Substitutions in a nanobody against a RelE/ParE family toxin

The target is a bacterial type II toxin-antitoxin system RelE/ParE family toxin: MSRKLIVTKEAEADILNGYLSYEEKQEGIGLRFMGEIEEAFDRILPNPFLYQEVEAGIRRAVTHTFPYLVFYTFDEQTVQILAVIHGSQDPAYINERLGA

The starting nanobody, numbered sequentially rather than by an antibody scheme, is: QVQLVESGGGVVQPGRSLRLSCAASGFAFRIYGMGWYRQAPGKQRELVASIIGLVGKINYADSVKGRFTISRDNSKNTMYLQMNSLKPEDTAVYYCARVNPRGPGGLFEVTYWGQGTQVTVSS

Here is the predicted structure of the unmutated complex.
Amino acid sequence: MSRKLIVTKEAEADILNGYLSYEEKQEGIGLRFMGEIEEAFDRILPNPFLYQEVEAGIRRAVTHTFPYLVFYTFDEQTVQILAVIHGSQDPAYINERLGA
Amino acid sequence: QVQLVESGGGVVQPGRSLRLSCAASGFAFRIYGMGWYRQAPGKQRELVASIIGLVGKINYADSVKGRFTISRDNSKNTMYLQMNSLKPEDTAVYYCARVNPRGPGGLFEVTYWGQGTQVTVSS
Repeated sequence: MSRKLIVTKEAEADILNGYLSYEEKQEGIGLRFMGEIEEAFDRILPNPFLYQEVEAGIRRAVTHTFPYLVFYTFDEQTVQILAVIHGSQDPAYINERLGA
Repeated sequence: QVQLVESGGGVVQPGRSLRLSCAASGFAFRIYGMGWYRQAPGKQRELVASIIGLVGKINYADSVKGRFTISRDNSKNTMYLQMNSLKPEDTAVYYCARVNPRGPGGLFEVTYWGQGTQVTVSS
């Protein structure tokens, strides 16, 4: 409510790639994936402290059904979604995406 | 807070057109799914058309396919429903909604409703 949601272009691409990957497996699974990502944003926005801090200022949420990680930062005015990455992804790639 | 405000309803003759607008605020409009629903007297609300957030996938109810067009302008946070070739059976209160997709088919969870705008098609 009080914070604005900002999704980076890189995170948008992550979501689109996840959608397409699941749609290739079976029509409609990508829509369910999209729905879980939106639900994760709705859990983060009112309480961005909800999830574990994994680096200074960066937190990680998880989705329920799909093995995805949602990386974000926040301040008093915004929540910024940095990456939406499959949980099996190489840790080095994840660190590169987060600028670490 | 999320706000959805419909406009553009009215009384028109069969065969004419109307364009509905939904002004949205309080959320990242480009990211979330949106839809138009309608409720005729004595009936349940039904999905008319939807556009799924970031991916932009569009679906229509069979009863309006070919006559209605959903669109959006992300720069104005506004969704539209162009309704052509209107029929008396299109008479209903039309609602803008923010929706969450739940898999294949047209079933969505509505997370927020607008107040509705009346469309009446009669001679």

Every structure and outcome here is computed, not measured.

The first variant changes Y to F at position 32, in CDR1, where the tyrosine touches target L5, E38 and D42 and hydrogen-bonds to D42. Is it predicted to bind more tightly than the starting design? No, about as tightly, so Y32 stays. Phenylalanine still rests against E38 and D42 but loses L5 and the hydrogen bond, which suggests that the ring matters more than its hydroxyl.

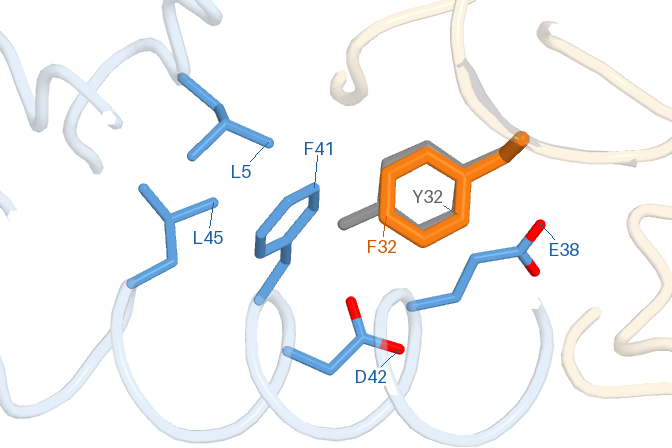
Y to F at position 32, with the old side chain gray, the new one orange, and target L5, E38, F41, D42 and L45 blue. These views use one predicted model apiece and draw its polar contacts as dashes; the text goes by what most predictions agree on, which may be fewer bonds.

Changing Y to H at position 32 puts a smaller ring in place of the one against target L5, E38 and D42. Is predicted binding stronger or weaker? Much weaker. Histidine keeps only E38, and binder I52 and K57 lose touch with target L31. A small, polar ring probably covers this patch too poorly.

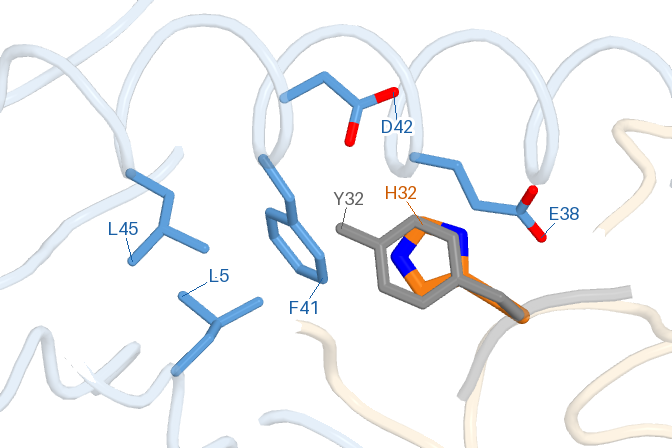
Y to H at position 32, near target L5, E38 and D42.

In CDR3, binder P101 lies against L31 and G35 on a target helix. Would changing P to L at position 101 make the modelled nanobody bind less well? Yes, far less well. Leucine touches only L31. Glycine leaves a shallow spot on a helix, and compact proline may fit there while also stiffening the binder's loop.

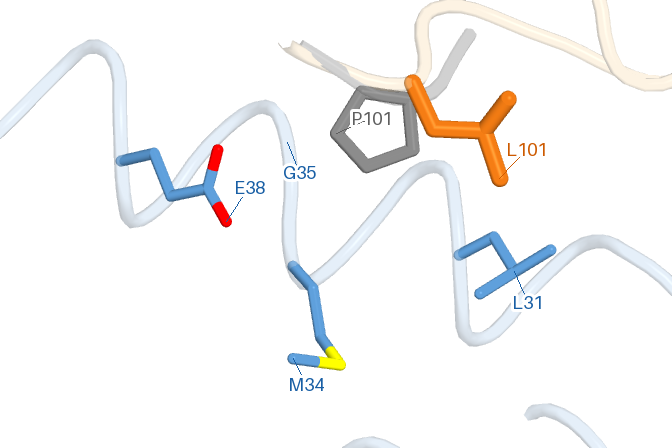
P to L at position 101, near target L31, M34 and G35.

Binder V55, in CDR2, sits among target L16, Y19 and M34. How would V to M at position 55 change predicted engagement? It weakens it greatly. Methionine retains L16 and Y19 but misses M34, and binder A28 leaves target L5. This hydrophobic patch seems to suit a short, branched side chain better than a long, flexible one.

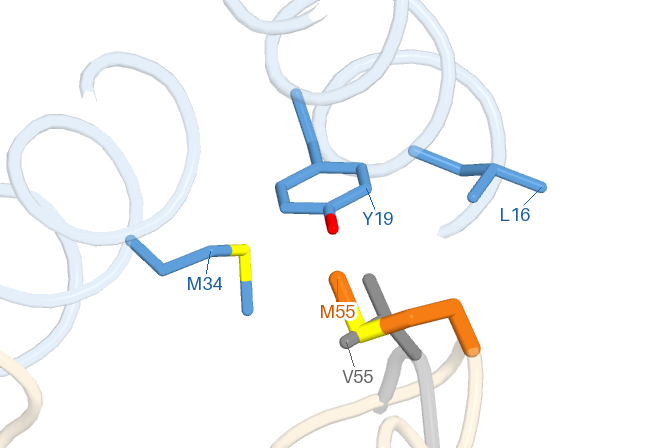
V to M at position 55, near target L16, Y19 and M34.

The substitution R to Y at position 98 replaces a CDR3 arginine that forms a salt bridge with target D42. Is the variant expected to bind more tightly than the best design so far? No, far less tightly. It cannot be placed reliably on the target, so its contacts are unknown. Losing the positive charge beside an acidic helix is a plausible cause, as is a poor fit of the ring.

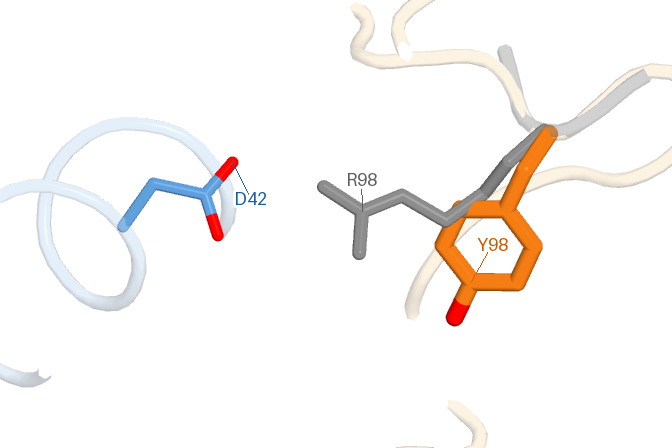
R to Y at position 98, with the variant laid onto the earlier design's pose beside target D42.

Binder A28, in CDR1, touches L5 on a target strand. With A to D at position 28, is computed binding stronger or weaker? Neither; it is about equal, and A28 stays. Aspartate finds no lasting partner, and binder K57 loses target L31. Both lost contacts appear dispensable.

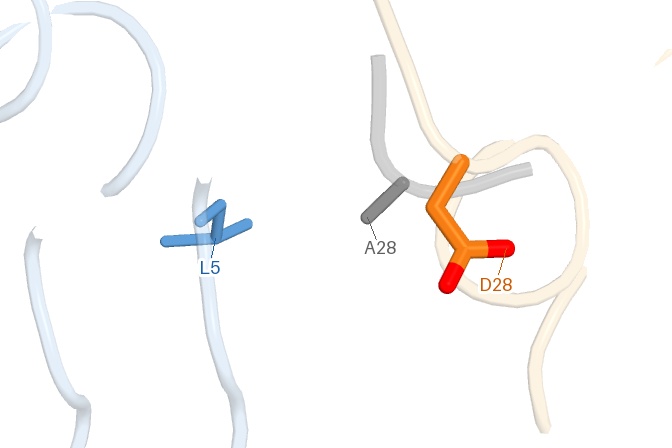
A to D at position 28, near target L5.

Binder P104, in CDR3, rests on G28 in a target loop. Would P to R at position 104 be expected to make the nanobody bind less well? No, about as well, and P104 is retained. The arginine makes no consistent contact, while binder R102 gains contact with target G35 and E36, including a salt bridge to E36. Added contacts need not mean a better design.

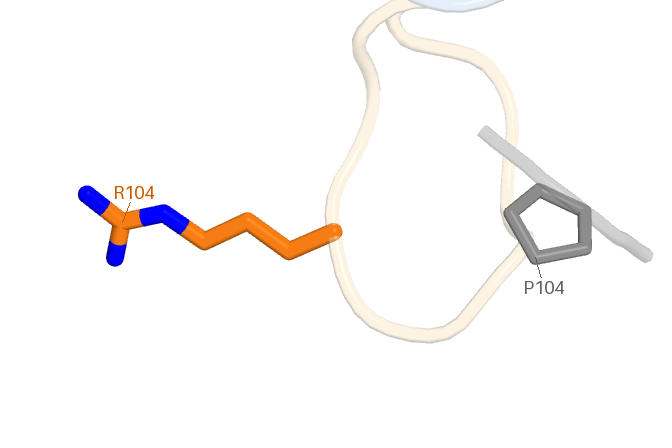
P to R at position 104, with the old binder laid onto the new pose and no target residue close enough to draw.

Changing Y to W at position 32 enlarges the ring that meets target L5, E38 and D42. What happens to modelled engagement? It weakens sharply. Tryptophan keeps E38 and D42 without the hydrogen bond or L5, and neighbouring binder I31 loses target V7 and F41. Since phenylalanine is tolerated, the likely problem is bulk that dislodges the neighbour.

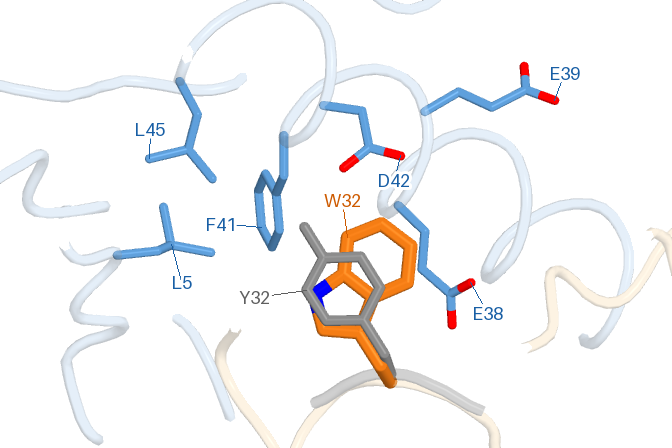
Y to W at position 32, near target L5, E38, F41 and D42.

Binder R30, in CDR1, forms a salt bridge with E12 on a target helix. Does R to H at position 30 give tighter predicted binding? Yes, and this variant becomes the best design so far. Histidine hydrogen-bonds to E12, while binder K57 loses target L31. A shorter, less flexible side chain may be easier to hold in place, though the contacts alone do not explain the gain.

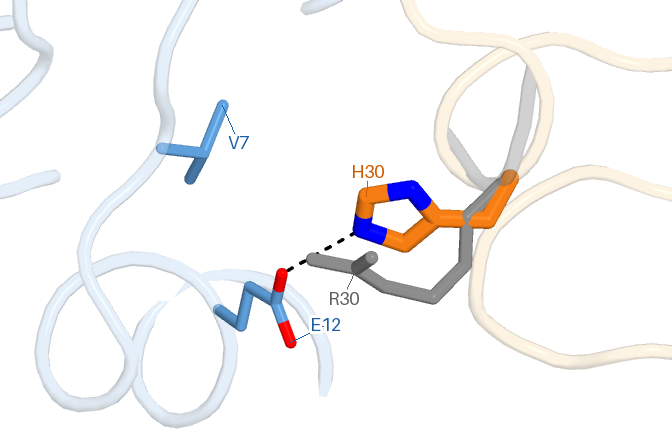
R to H at position 30, near target V7 and E12.

With H30 carried forward, P to R at position 101 replaces the proline lying on target L31 and G35. Stronger or weaker, in the prediction? Far weaker. Like leucine, arginine reaches only L31. Two chemically different replacements behaving alike points to proline's shape or rigidity as the useful feature.

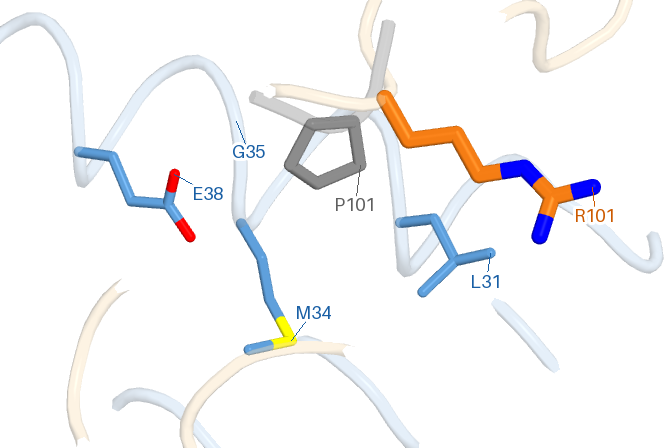
P to R at position 101, near target L31, M34 and G35.

Binder G33, in CDR1, only grazes target E38. Would G to S at position 33 leave the nanobody binding less well than the best design so far? No, it is predicted to bind better, and S33 is kept alongside H30. Serine hydrogen-bonds to E38 through both its side chain and its backbone, and binder P101 gains target M34. The small hydroxyl probably helps by pairing with a carboxylate already within reach.

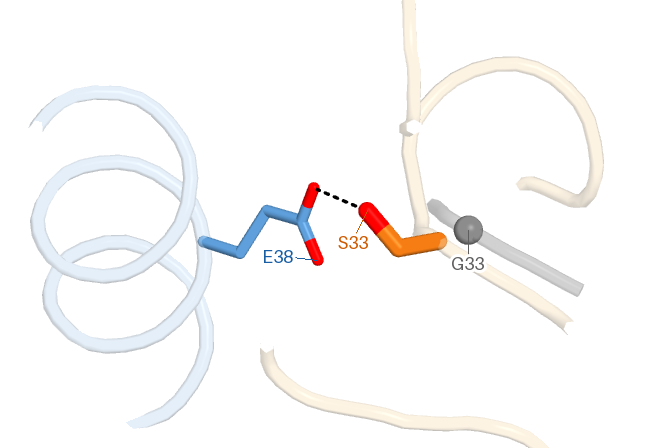
G to S at position 33, near target E38.

Changing V to L at position 55 adds one carbon to the side chain among target L16, Y19 and M34. How does computed engagement respond? It weakens, so V55 stays. Leucine touches only Y19, and binder I52 and P101 both lose target M34. As with methionine, the extra length seems to spoil a close fit.

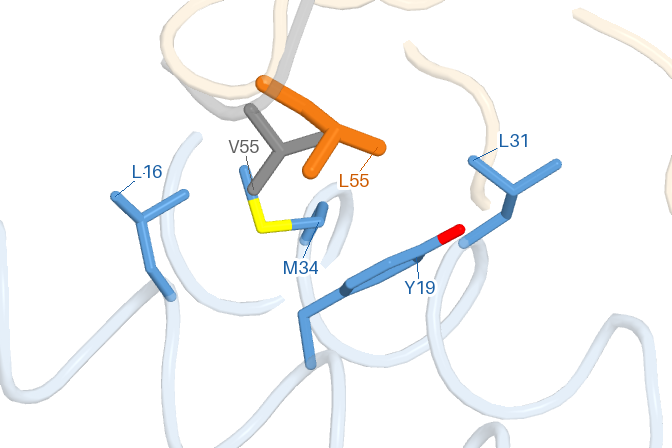
V to L at position 55, near target L16, Y19 and M34.

In the design carrying H30 and S33, binder P101 touches target L31, M34 and G35. Does P to R at position 101 tighten predicted binding in this setting? No, it loosens it greatly. Arginine again holds only L31, and binder S33 loses its backbone hydrogen bond to target E38, although binder L54 gains target L16. The disturbance apparently spreads beyond CDR3.

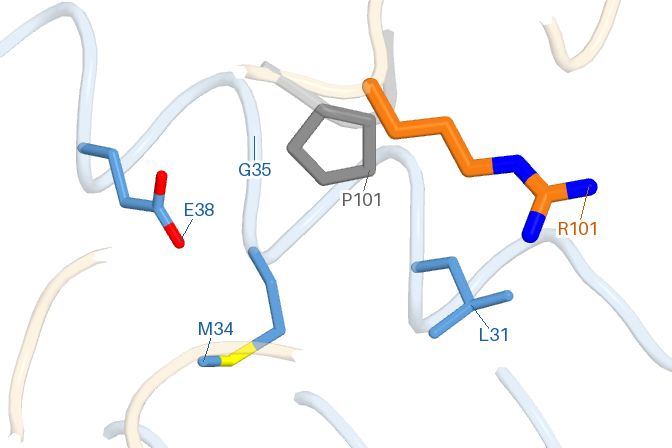
P to R at position 101 in the S33 design, near target L31, M34, G35 and E38.

Binder L54, in CDR2, leans on target E12 and I15. Is modelled binding stronger or weaker after L to Y at position 54? Neither; it is about the same, and L54 remains. Tyrosine keeps E12 but not I15. Tolerance of so large a ring suggests more room here than at neighbouring position 55.

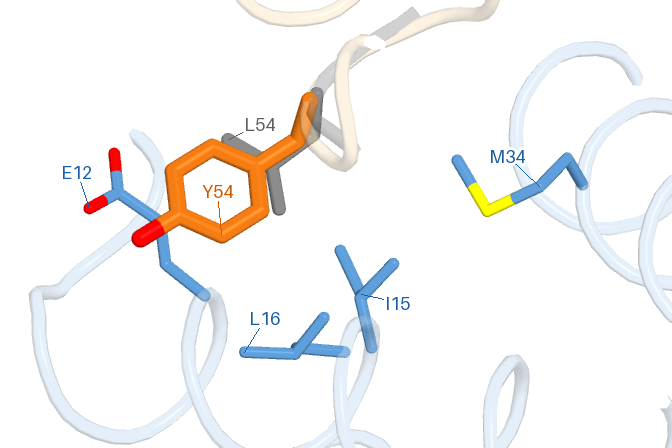
L to Y at position 54, near target E12, I15 and L16.

Binder N100, in CDR3, touches target G35 and hydrogen-bonds to its backbone. Would the variant with N to Y at position 100 bind less well? No, it is expected to bind better, and Y100 joins H30 and S33. Tyrosine lies along target E38, E39 and D42 and hydrogen-bonds to D42. Its broader coverage of the helix probably outweighs the loss of asparagine's contacts and of those from binder P101 to target M34 and G35.

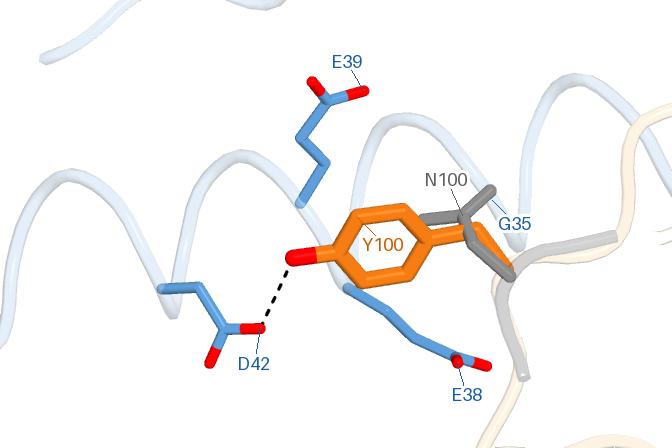
N to Y at position 100, near target G35, E38, E39 and D42.

Binder R102, in CDR3, makes a salt bridge with target E39. How would R to H at position 102 alter predicted engagement? It leaves it essentially unchanged, so R102 stays. Histidine just brushes target R32, while binder P101 regains target M34 and G35. Either the salt bridge contributes little or the recovered packing offsets its loss.

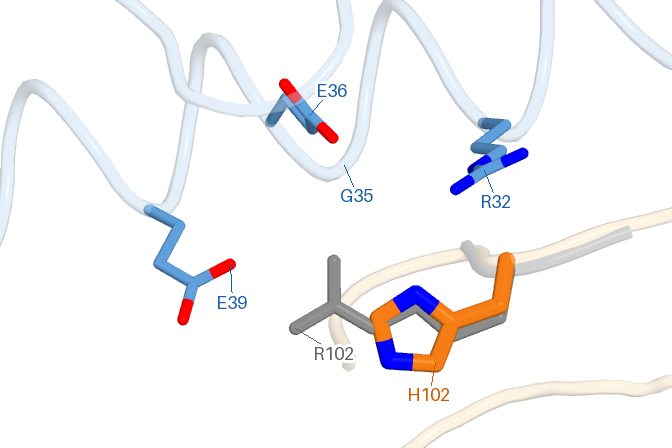
R to H at position 102, near target R32, E36 and E39.

Changing P to G at position 104 removes the ring resting on target G28. Is this variant computed to bind more tightly than the best design so far? No, about as tightly, and it is not carried forward. Glycine skims target G28 and L31, and binder P101 picks up target G35. Together with the arginine variant, this suggests that position 104 does not need proline's rigidity.

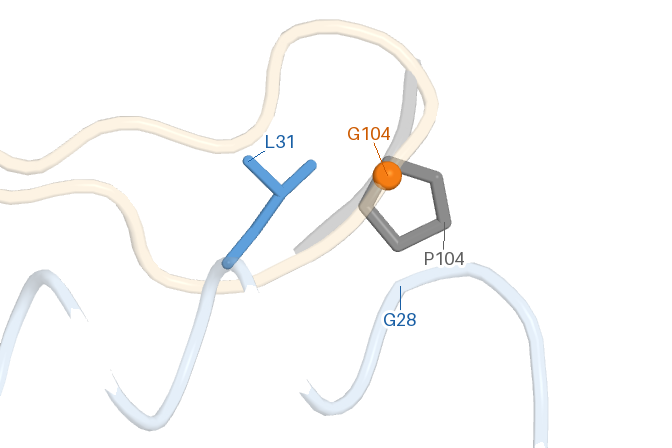
P to G at position 104, near target G28 and L31.

The substitution L to I at position 54 moves the branch in the side chain touching target E12 and I15. Is expected binding stronger or weaker? Neither; it is about equal, and L54 stays. Isoleucine, like tyrosine, touches only E12, so the I15 contact appears to add little.

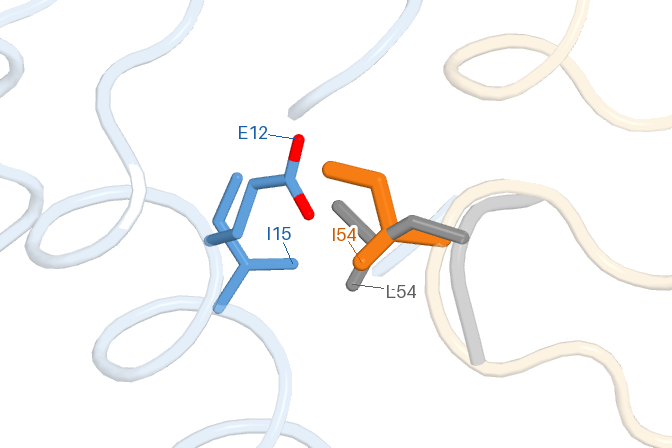
L to I at position 54, near target E12 and I15.

The best design overall combines R to H at position 30, G to S at position 33 and N to Y at position 100. Its interface is modelled with confidence, and it is predicted to bind far better than the starting design.

Its sequence is: QVQLVESGGGVVQPGRSLRLSCAASGFAFHIYSMGWYRQAPGKQRELVASIIGLVGKINYADSVKGRFTISRDNSKNTMYLQMNSLKPEDTAVYYCARVYPRGPGGLFEVTYWGQGTQVTVSS

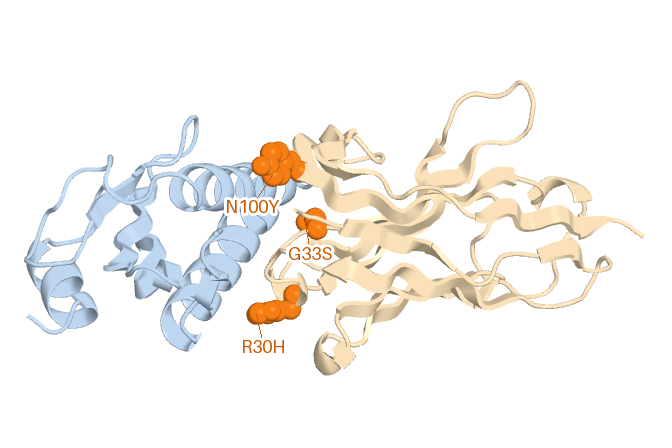
The whole final complex, with the target pale blue, the binder pale orange and the side chains that differ from the start as orange spheres.

The predictions favor a binder that meets the target's acidic helix face, around E38 and D42, with aromatic rings, hydrogen bond donors and a positive charge. On the binder, that means tyrosine or phenylalanine at 32, serine at 33, arginine at 98 and tyrosine at 100. Opposite target E12, histidine at 30 is preferred to arginine, so an acidic partner does not always call for a salt bridge.

The hydrophobic surfaces favor compact side chains: valine at 55 against target L16, Y19 and M34, and proline at 101 against target L31. Binder I31 covers target V7 and F41, though no variant tests it directly. Binder positions 28, 54, 102 and 104 accept the replacements tried with little predicted effect. The changes to avoid are histidine or tryptophan at 32, longer side chains at 55, tyrosine in place of arginine at 98, and leucine or arginine in place of proline at 101.